The target was the HTH-type transcriptional repressor AseR.

Target sequence: MGITKTEHFTEEQNELAILAKAIGHPARIAIIQHLIKVNSCICGDIVNELPLSQPTVSQHLKELKNAGLIKGNFEGNAICYCLNEEGFDKIKGFFEHINIYLENKKTQCC

Starting nanobody, numbered sequentially along the chain: QVQLVESGGGLVQAGGSLRLSCAASGSISRIVISGWYRQAPGKQRELVAVINILGLTQYADSVEGRSTISSDNAKNTVYLQLSSLKPEDTAVYYCNALIRTRDGGRELEEYWGQGTQVTVSS

Here is the predicted structure of the unmutated complex.
Amino acid sequence: MGITKTEHFTEEQNELAILAKAIGHPARIAIIQHLIKVNSCICGDIVNELPLSQPTVSQHLKELKNAGLIKGNFEGNAICYCLNEEGFDKIKGFFEHINIYLENKKTQCC
Amino acid sequence: QVQLVESGGGLVQAGGSLRLSCAASGSISRIVISGWYRQAPGKQRELVAVINILGLTQYADSVEGRSTISSDNAKNTVYLQLSSLKPEDTAVYYCNALIRTRDGGRELEEYWGQGTQVTVSS
Repeated sequence: MGITKTEHFTEEQNELAILAKAIGHPARIAIIQHLIKVNSCICGDIVNELPLSQPTVSQHLKELKNAGLIKGNFEGNAICYCLNEEGFDKIKGFFEHINIYLENKKTQCC
Repeated sequence: QVQLVESGGGLVQAGGSLRLSCAASGSISRIVISGWYRQAPGKQRELVAVINILGLTQYADSVEGRSTISSDNAKNTVYLQLSSLKPEDTAVYYCNALIRTRDGGRELEEYWGQGTQVTVSS
């Protein structure tokens, strides 16, 4: 919510930057890879699966959730985290955009 | 199953305008990226324009400045507005989209329309 208007970038550019920034940390990549590996939502404590402290893992989960790359839902007293398909489809759309450009380019500058 | 249906093609005089529509039907969760390609007689199919789910666009050099791609996510429809049409714009225009299905395995697949003819007369 706190995107400033002084950046002079489009809403689309800012939304993509939020998504890319959320991925841009080794701990968050590790969390995403773990969620893929277990092929399900993770309820409770993920800390035992990562070489990180519990406060650090909690902060990374918050960053991923706020960017829209994971969803958190309560099940009883625990929060369950799942990959957010829609968030990753947005990232996929950008990379497919780049791929379409690269495949249709006739002349390389570099 | 998902289908793409193009409309809005036809015969138009040079300097005129057309709006092409591509409606996606079926069990659709979201369109991840979509666009328009065209193929003139004797030529290879070429990119015209693309738009992704975030609204980012790309245009081929040949139509930049005289085309606009847009989408209406509520209708699962992508549009291509062409203006200042030239005889070299004559081609069959194809809609293409990468779509996340709602049912089944929630697959992400590529779909093509059957094409709509655009003919620009001088």

All structures and outcomes described here were computed, and none was tested experimentally.

Applied to the starting binder, Q58R was predicted to be highly detrimental to binding. Q58, in CDR2, had lain against the target's H97 and Y101, but the mutant could not be placed reliably on the target. A longer, charged side chain may have been hard to accommodate beside these rings. The starting design remained the reference, the best design so far.

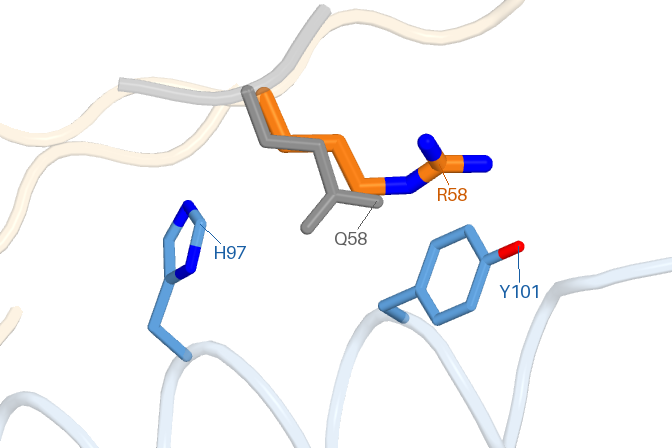
The Q58R swap beside the target's H97 and Y101, with the old side chain in gray, the new one in orange and target residues in blue. Only one of the repeated predictions is pictured each time, with dashes for its possible hydrogen bonds; some don't hold up in repeat predictions, and the text doesn't count them.

With E110Y present in CDR3, the binder's modelled hold on the target tightened. The glutamate had made no lasting contact, whereas the tyrosine rested against the target's E96 and hydrogen-bonded to it. The binder's I33 also reached the target's I100. Both the new contacts and the removal of a negative charge near E96 may have helped. This mutant became the reference.

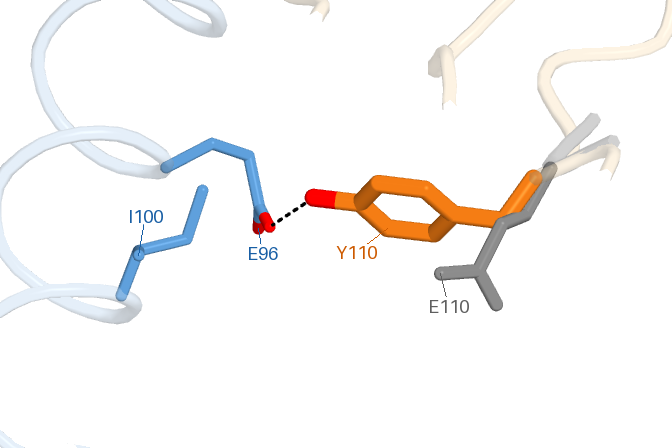
The E110Y swap with the target's E96 and I100.

The L54R+L98N+L108I+Y110F mutant, set against the reference, was predicted to be a much weaker binder, and no dependable complex emerged. In the reference, L54 had touched the target's E15, L16 and K90, while L98 and L108 met K92, and L98 and Y110 met E96. The swaps made nonpolar positions polar and removed the tyrosine hydroxyl, but their effects could not be separated.

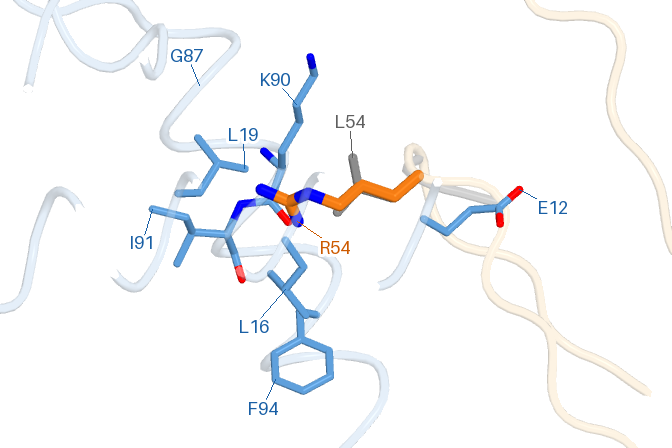
The L54R swap, with the mutant overlaid on the earlier design's pose, among the target's E12, L16, L19, G87, K90, I91 and F94.

With I33V+V50M+Q58R+L108I introduced, the computed affinity fell. In CDR1, the shorter V33 touched the target's G93 instead of E96, H97 and I100, and the binder's V32 lost the target's K92. M50 added H97 to its contact with I100, and I108 stayed on K92. R58 was accommodated this time, although without the hydrogen bond to H97 that Q58 made in the reference. No single swap could be blamed.

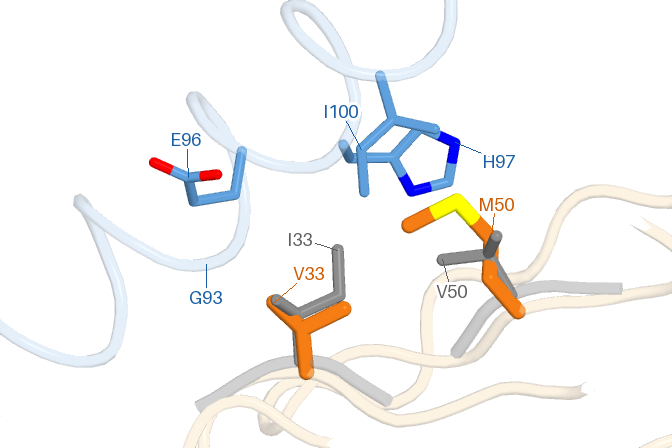
The I33V and V50M swaps with the target's G93, E96, H97 and I100.

The I31T mutant's predicted engagement with the target remained about steady. Neither side chain at this CDR1 position made persistent contact with AseR, which probably explained why a polar residue could replace a nonpolar one. The swap was not kept.

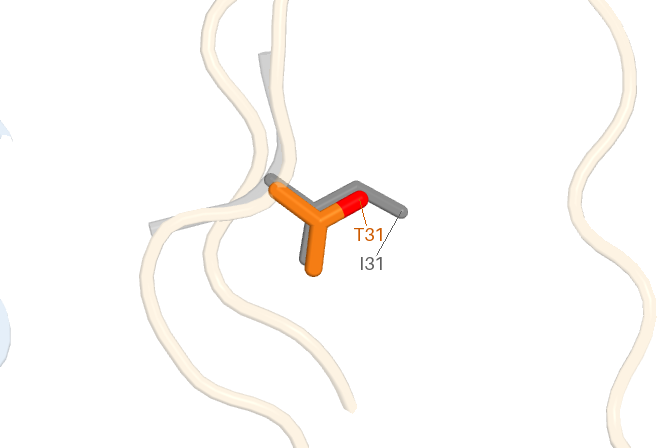
The I31T swap, with no target residue near enough to be drawn.

Benchmarked against the reference, the L54M mutant ranked about equally for predicted binding. Methionine met the same target residues as leucine: E15, L16 and K90. A flexible nonpolar chain apparently served as well as a branched one against L16 and the hydrocarbon portions of its charged neighbours. Leucine was retained.

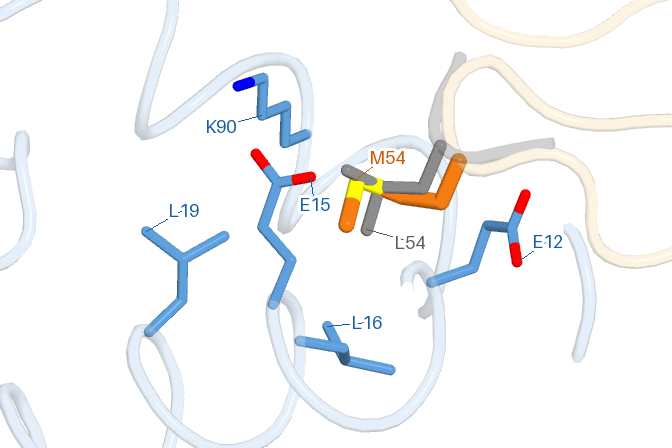
The L54M swap with the target's E12, E15, L16, L19 and K90.

Applied alone, L108I was predicted to be neutral for binding. Both isomers leaned on the target's K92, so the branching of this CDR3 side chain seemed to matter little. This made the swap an unlikely sole cause of the earlier losses in which it took part. The reference was unchanged.

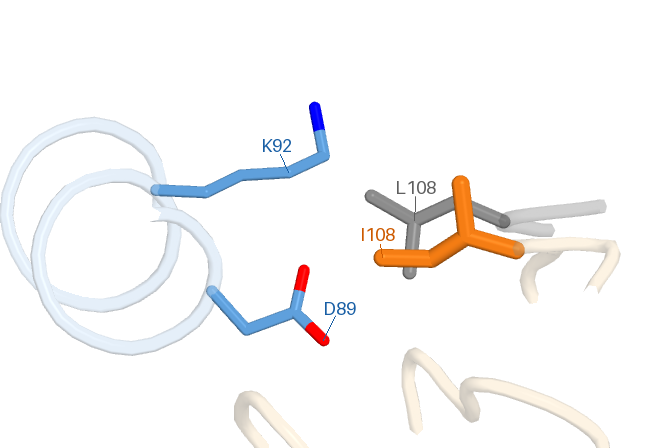
The L108I swap near the target's D89 and K92.

Once R100E was present, the binder's predicted hold loosened sharply. R100, in CDR3, had lain against the target's E85 and formed salt bridges with E85 and D89. The mutant yielded no trustworthy arrangement of the complex, consistent with repulsion from a carboxylate brought up to this acidic patch.

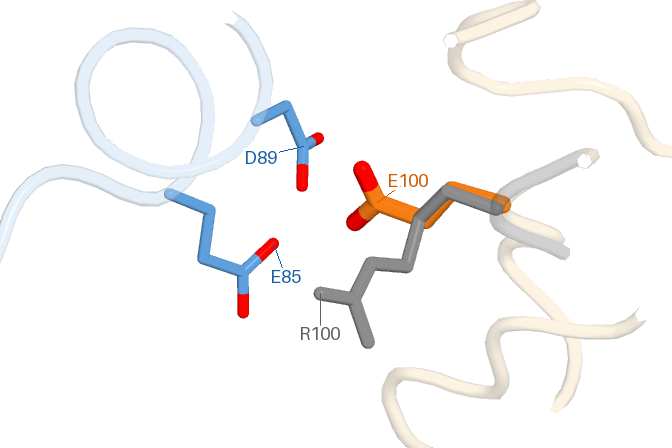
The R100E swap with the target's E85 and D89.

The R100I mutant was a weaker binder than the reference in the predictions. Isoleucine touched the target's D89 but could form no salt bridges. The binder's R106 picked up a bridge to D89, while V32 lost contact with D89 and L98 with the target's K92. Removing the charge was less costly than reversing it, but the neighbouring arginine apparently could not fully compensate.

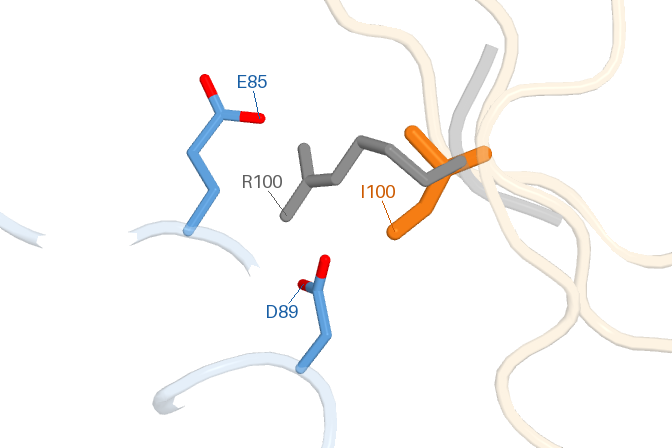
The R100I swap with the target's E85 and D89.

With I53K introduced into CDR2, the modelled affinity fell steeply. The lysine still lay against the target's K90, as isoleucine had, and the binder's I33 slipped away from the target's I100. A nonpolar residue can cover the hydrocarbon stem of a lysine at no electrostatic cost, whereas the swap probably forced like charges together.

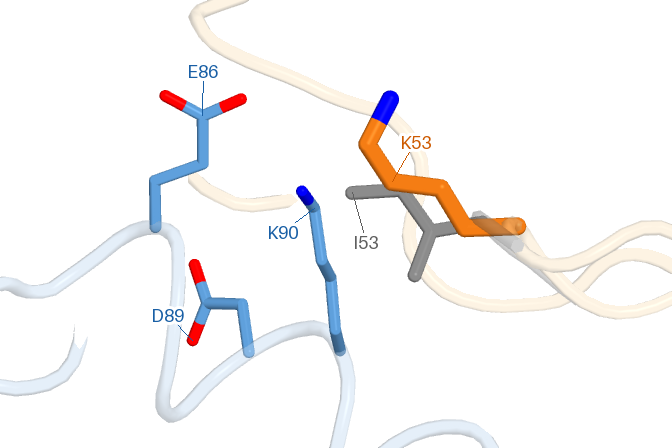
The I53K swap with the target's E86, D89 and K90.

The S29Y+I33V+I53F+L98Y mutant's predicted engagement faded greatly. Y29 only grazed the target's E85, as serine had, and F53 added E86 to its contact with K90. However, V33 met G93 and E96 while giving up H97 and I100, and both Y98 and the unchanged V32 lost the target's K92. Shortening residue 33 had again accompanied a loss, although the new aromatic rings might equally have disturbed the fit.

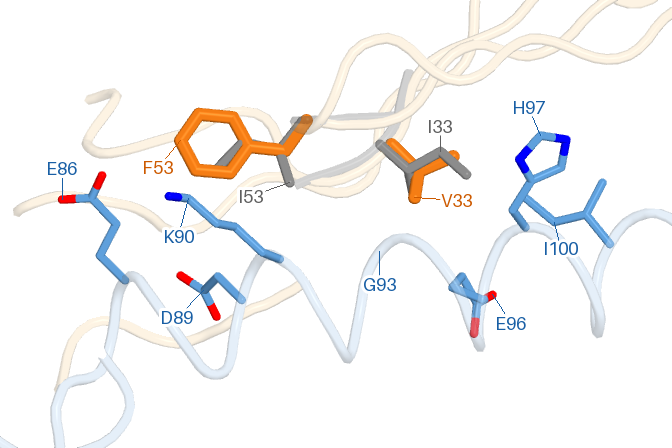
The I33V and I53F swaps with the target's E86, D89, K90, G93, E96, H97 and I100.

Compared with the reference, the R100K mutant ranked far lower for predicted binding. Lysine preserved the salt bridges to the target's E85 and D89 and lost only the close packing against E85. The contacts did not explain why it fared worse than isoleucine. Taken together, the swaps here suggested a need for arginine itself, perhaps for its broad, flat guanidinium group, beyond positive charge alone.

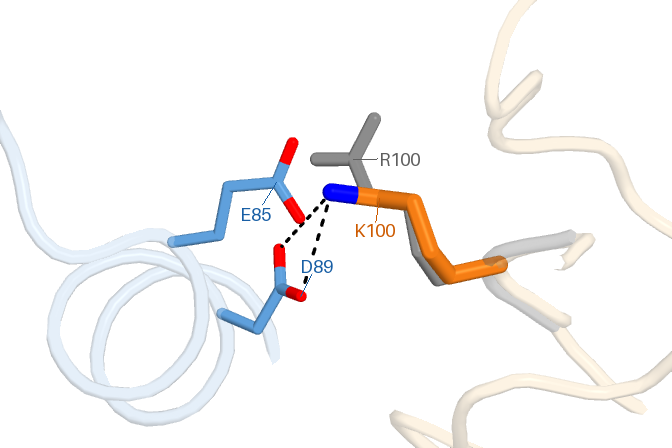
The R100K swap with the target's E85 and D89.

The combination R30M+V50I+L98P+Y110F was predicted to be severely detrimental, and it left the binder's position uncertain. R30, in CDR1, had formed salt bridges with the target's E85 and D89, which methionine could not replace. Proline may have distorted the backbone where L98 had met the target's K92 and E96, phenylalanine lacked the hydroxyl that bonded to E96, and I50 added bulk beside the target's I100. Any of these could have contributed.

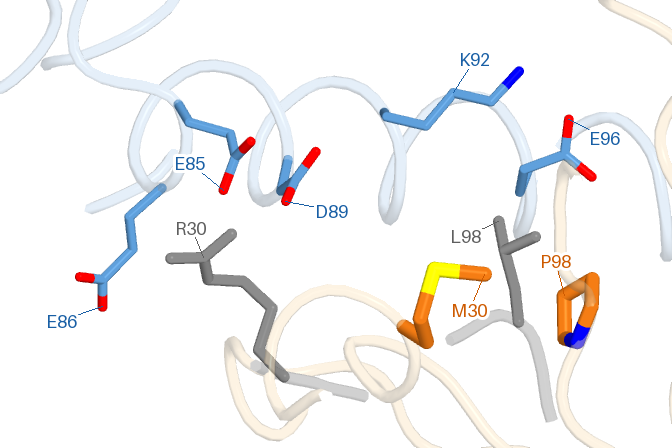
The R30M and L98P swaps, with the mutant overlaid on the earlier design's pose, near the target's E85, E86, D89, K92 and E96.

With L56M in place, the binder's computed hold tightened. Leucine at this CDR2 position had touched the target's E12 and F94, and methionine kept both while extending to L16. The binder's N52 also gained a hydrogen bond to the target's H97. The longer, more pliable chain probably fitted the nonpolar surface of L16 and F94 more closely. This mutant, carrying L56M+E110Y, became the reference.

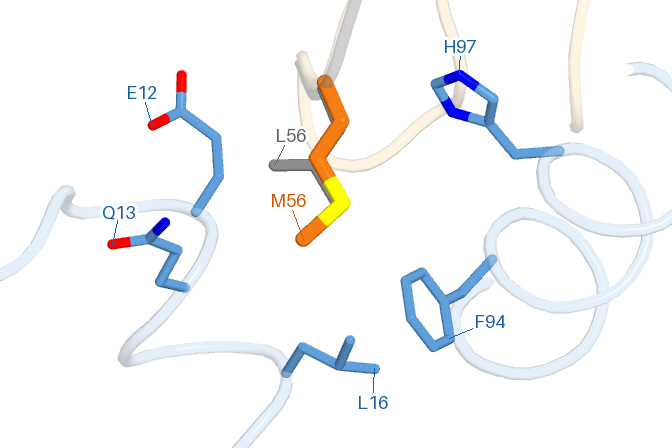
The L56M swap with the target's E12, Q13, L16, F94 and H97.

The E109Q mutant was predicted to bind about as well as the new reference. Neither glutamate nor glutamine at this CDR3 position engaged the target consistently, so the charge appeared to matter little. The swap was set aside.

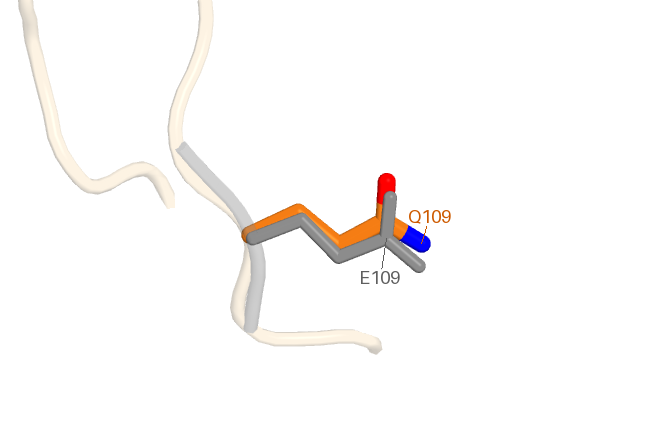
The E109Q swap, with no target residue within drawing distance.

With S29R+V32N+N52L+I53E introduced, the predicted affinity dropped sharply, and the complex could not be modelled with confidence. S29 had been marginal to the interface, but V32 had rested on the target's D89 and K92, N52 on G93, and I53 on K90. The swaps replaced nonpolar side chains with polar ones and removed the group through which N52 bonded to the target's H97. Although E53 might have paired with K90, its own effect could not be judged.

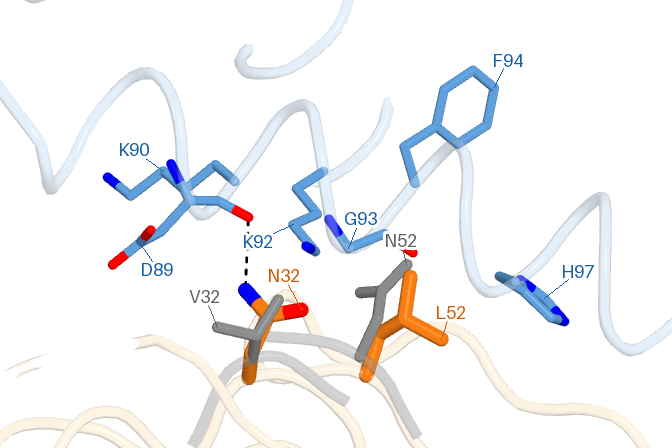
The V32N and N52L swaps with the target's D89, K90, K92, G93, F94 and H97.

The L54R mutant's modelled engagement faded drastically, leaving no credible bound position. Leucine had nestled against the target's E15, L16 and K90, where methionine had also been tolerated. Arginine presumably brought a bulky charged group too close to L16 and K90, despite the nearby E15. This swap could by itself have accounted for the loss seen with L54R+L98N+L108I+Y110F.

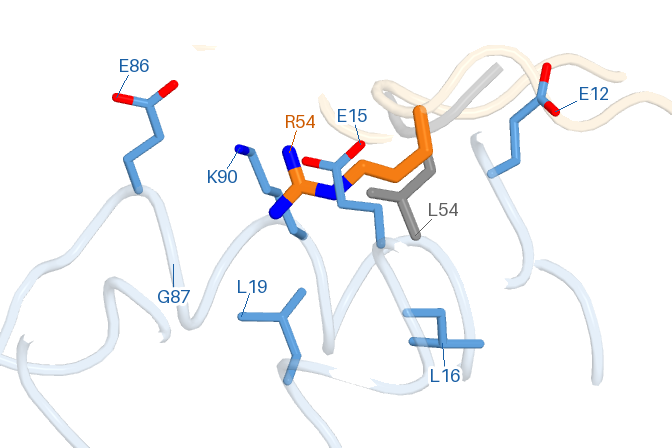
The L54R swap, with the mutant overlaid on the earlier design's pose, among the target's E12, E15, L16, L19, E86, G87 and K90.

Benchmarked against the reference, the V32I+Q58T+L108S+E109Q mutant ranked higher for predicted binding. I32 kept valine's contacts with the target's D89 and K92, and T58 preserved the hydrogen bond to H97 while releasing Y101. S108 exchanged nonpolar contact with K92 for a hydrogen bond, and Q109 stayed clear of the target. The binder's R100 lost its salt bridge to E85, and Y110 no longer lay against E96, though it still bonded to it. Since E109Q had been neutral alone, the gain probably arose among the other swaps, none of which was isolated. The whole set was carried forward as the reference.

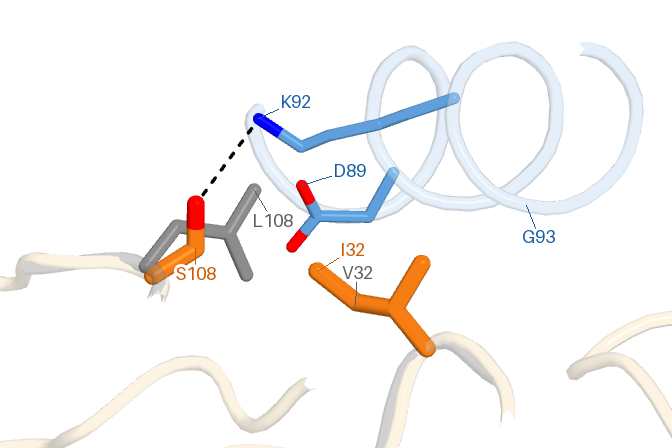
The V32I and L108S swaps with the target's D89, K92 and G93.

Applied to this reference, Y110N was predicted to be roughly neutral for binding. Asparagine lost the hydrogen bond to the target's E96, and the binder's L98 lost contact with the target's K92. That these losses cost so little suggested that the earlier benefit of E110Y came partly from removing the glutamate, although the surrounding sequence had since changed. Tyrosine was retained.

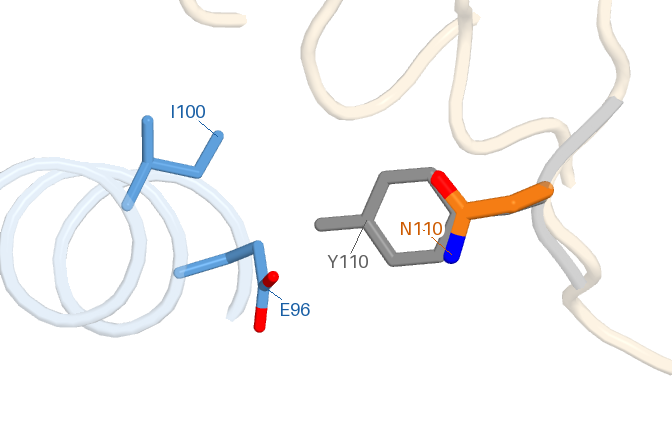
The Y110N swap with the target's E96 and I100.

The best design overall therefore carried V32I+L56M+Q58T+L108S+E109Q+E110Y. It was predicted to bind far better than the starting nanobody, through a confidently modelled interface.

Final sequence: QVQLVESGGGLVQAGGSLRLSCAASGSISRIIISGWYRQAPGKQRELVAVINILGMTTYADSVEGRSTISSDNAKNTVYLQLSSLKPEDTAVYYCNALIRTRDGGRESQYYWGQGTQVTVSS

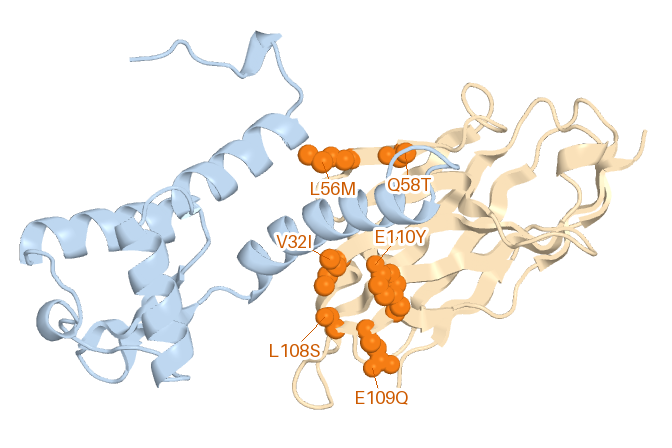
The final complex, with the target in pale blue, the binder in pale orange and side chains that differ from the start as orange spheres.

On this helical face of AseR, the predictions favored arginines opposite the acidic E85 and D89, supplied by the binder's R30, R100 and R106. Only R100 was varied alone, and glutamate, isoleucine and even lysine all fell short. They also favored nonpolar side chains in CDR2: isoleucine at 53 against the target's K90, leucine or methionine at 54 against L16 and K90, and methionine at 56 across L16 and F94.

Less firmly, because the evidence came from combined swaps, the predictions favored aliphatic residues at binder positions 32, 33, 50 and 98, covering the target's D89, K92, E96, H97 and I100. Compact hydrogen-bonding residues suited positions 52 and 58 beside the target's H97, and serine suited 108 beside K92. Positions 31 and 109 tolerated the swaps tried, and at 110 tyrosine was preferred to glutamate, with asparagine later serving about as well. The changes to avoid were positive charge at binder positions 53, 54 and 58, the tested replacements of R100, and probably a shorter side chain at 33.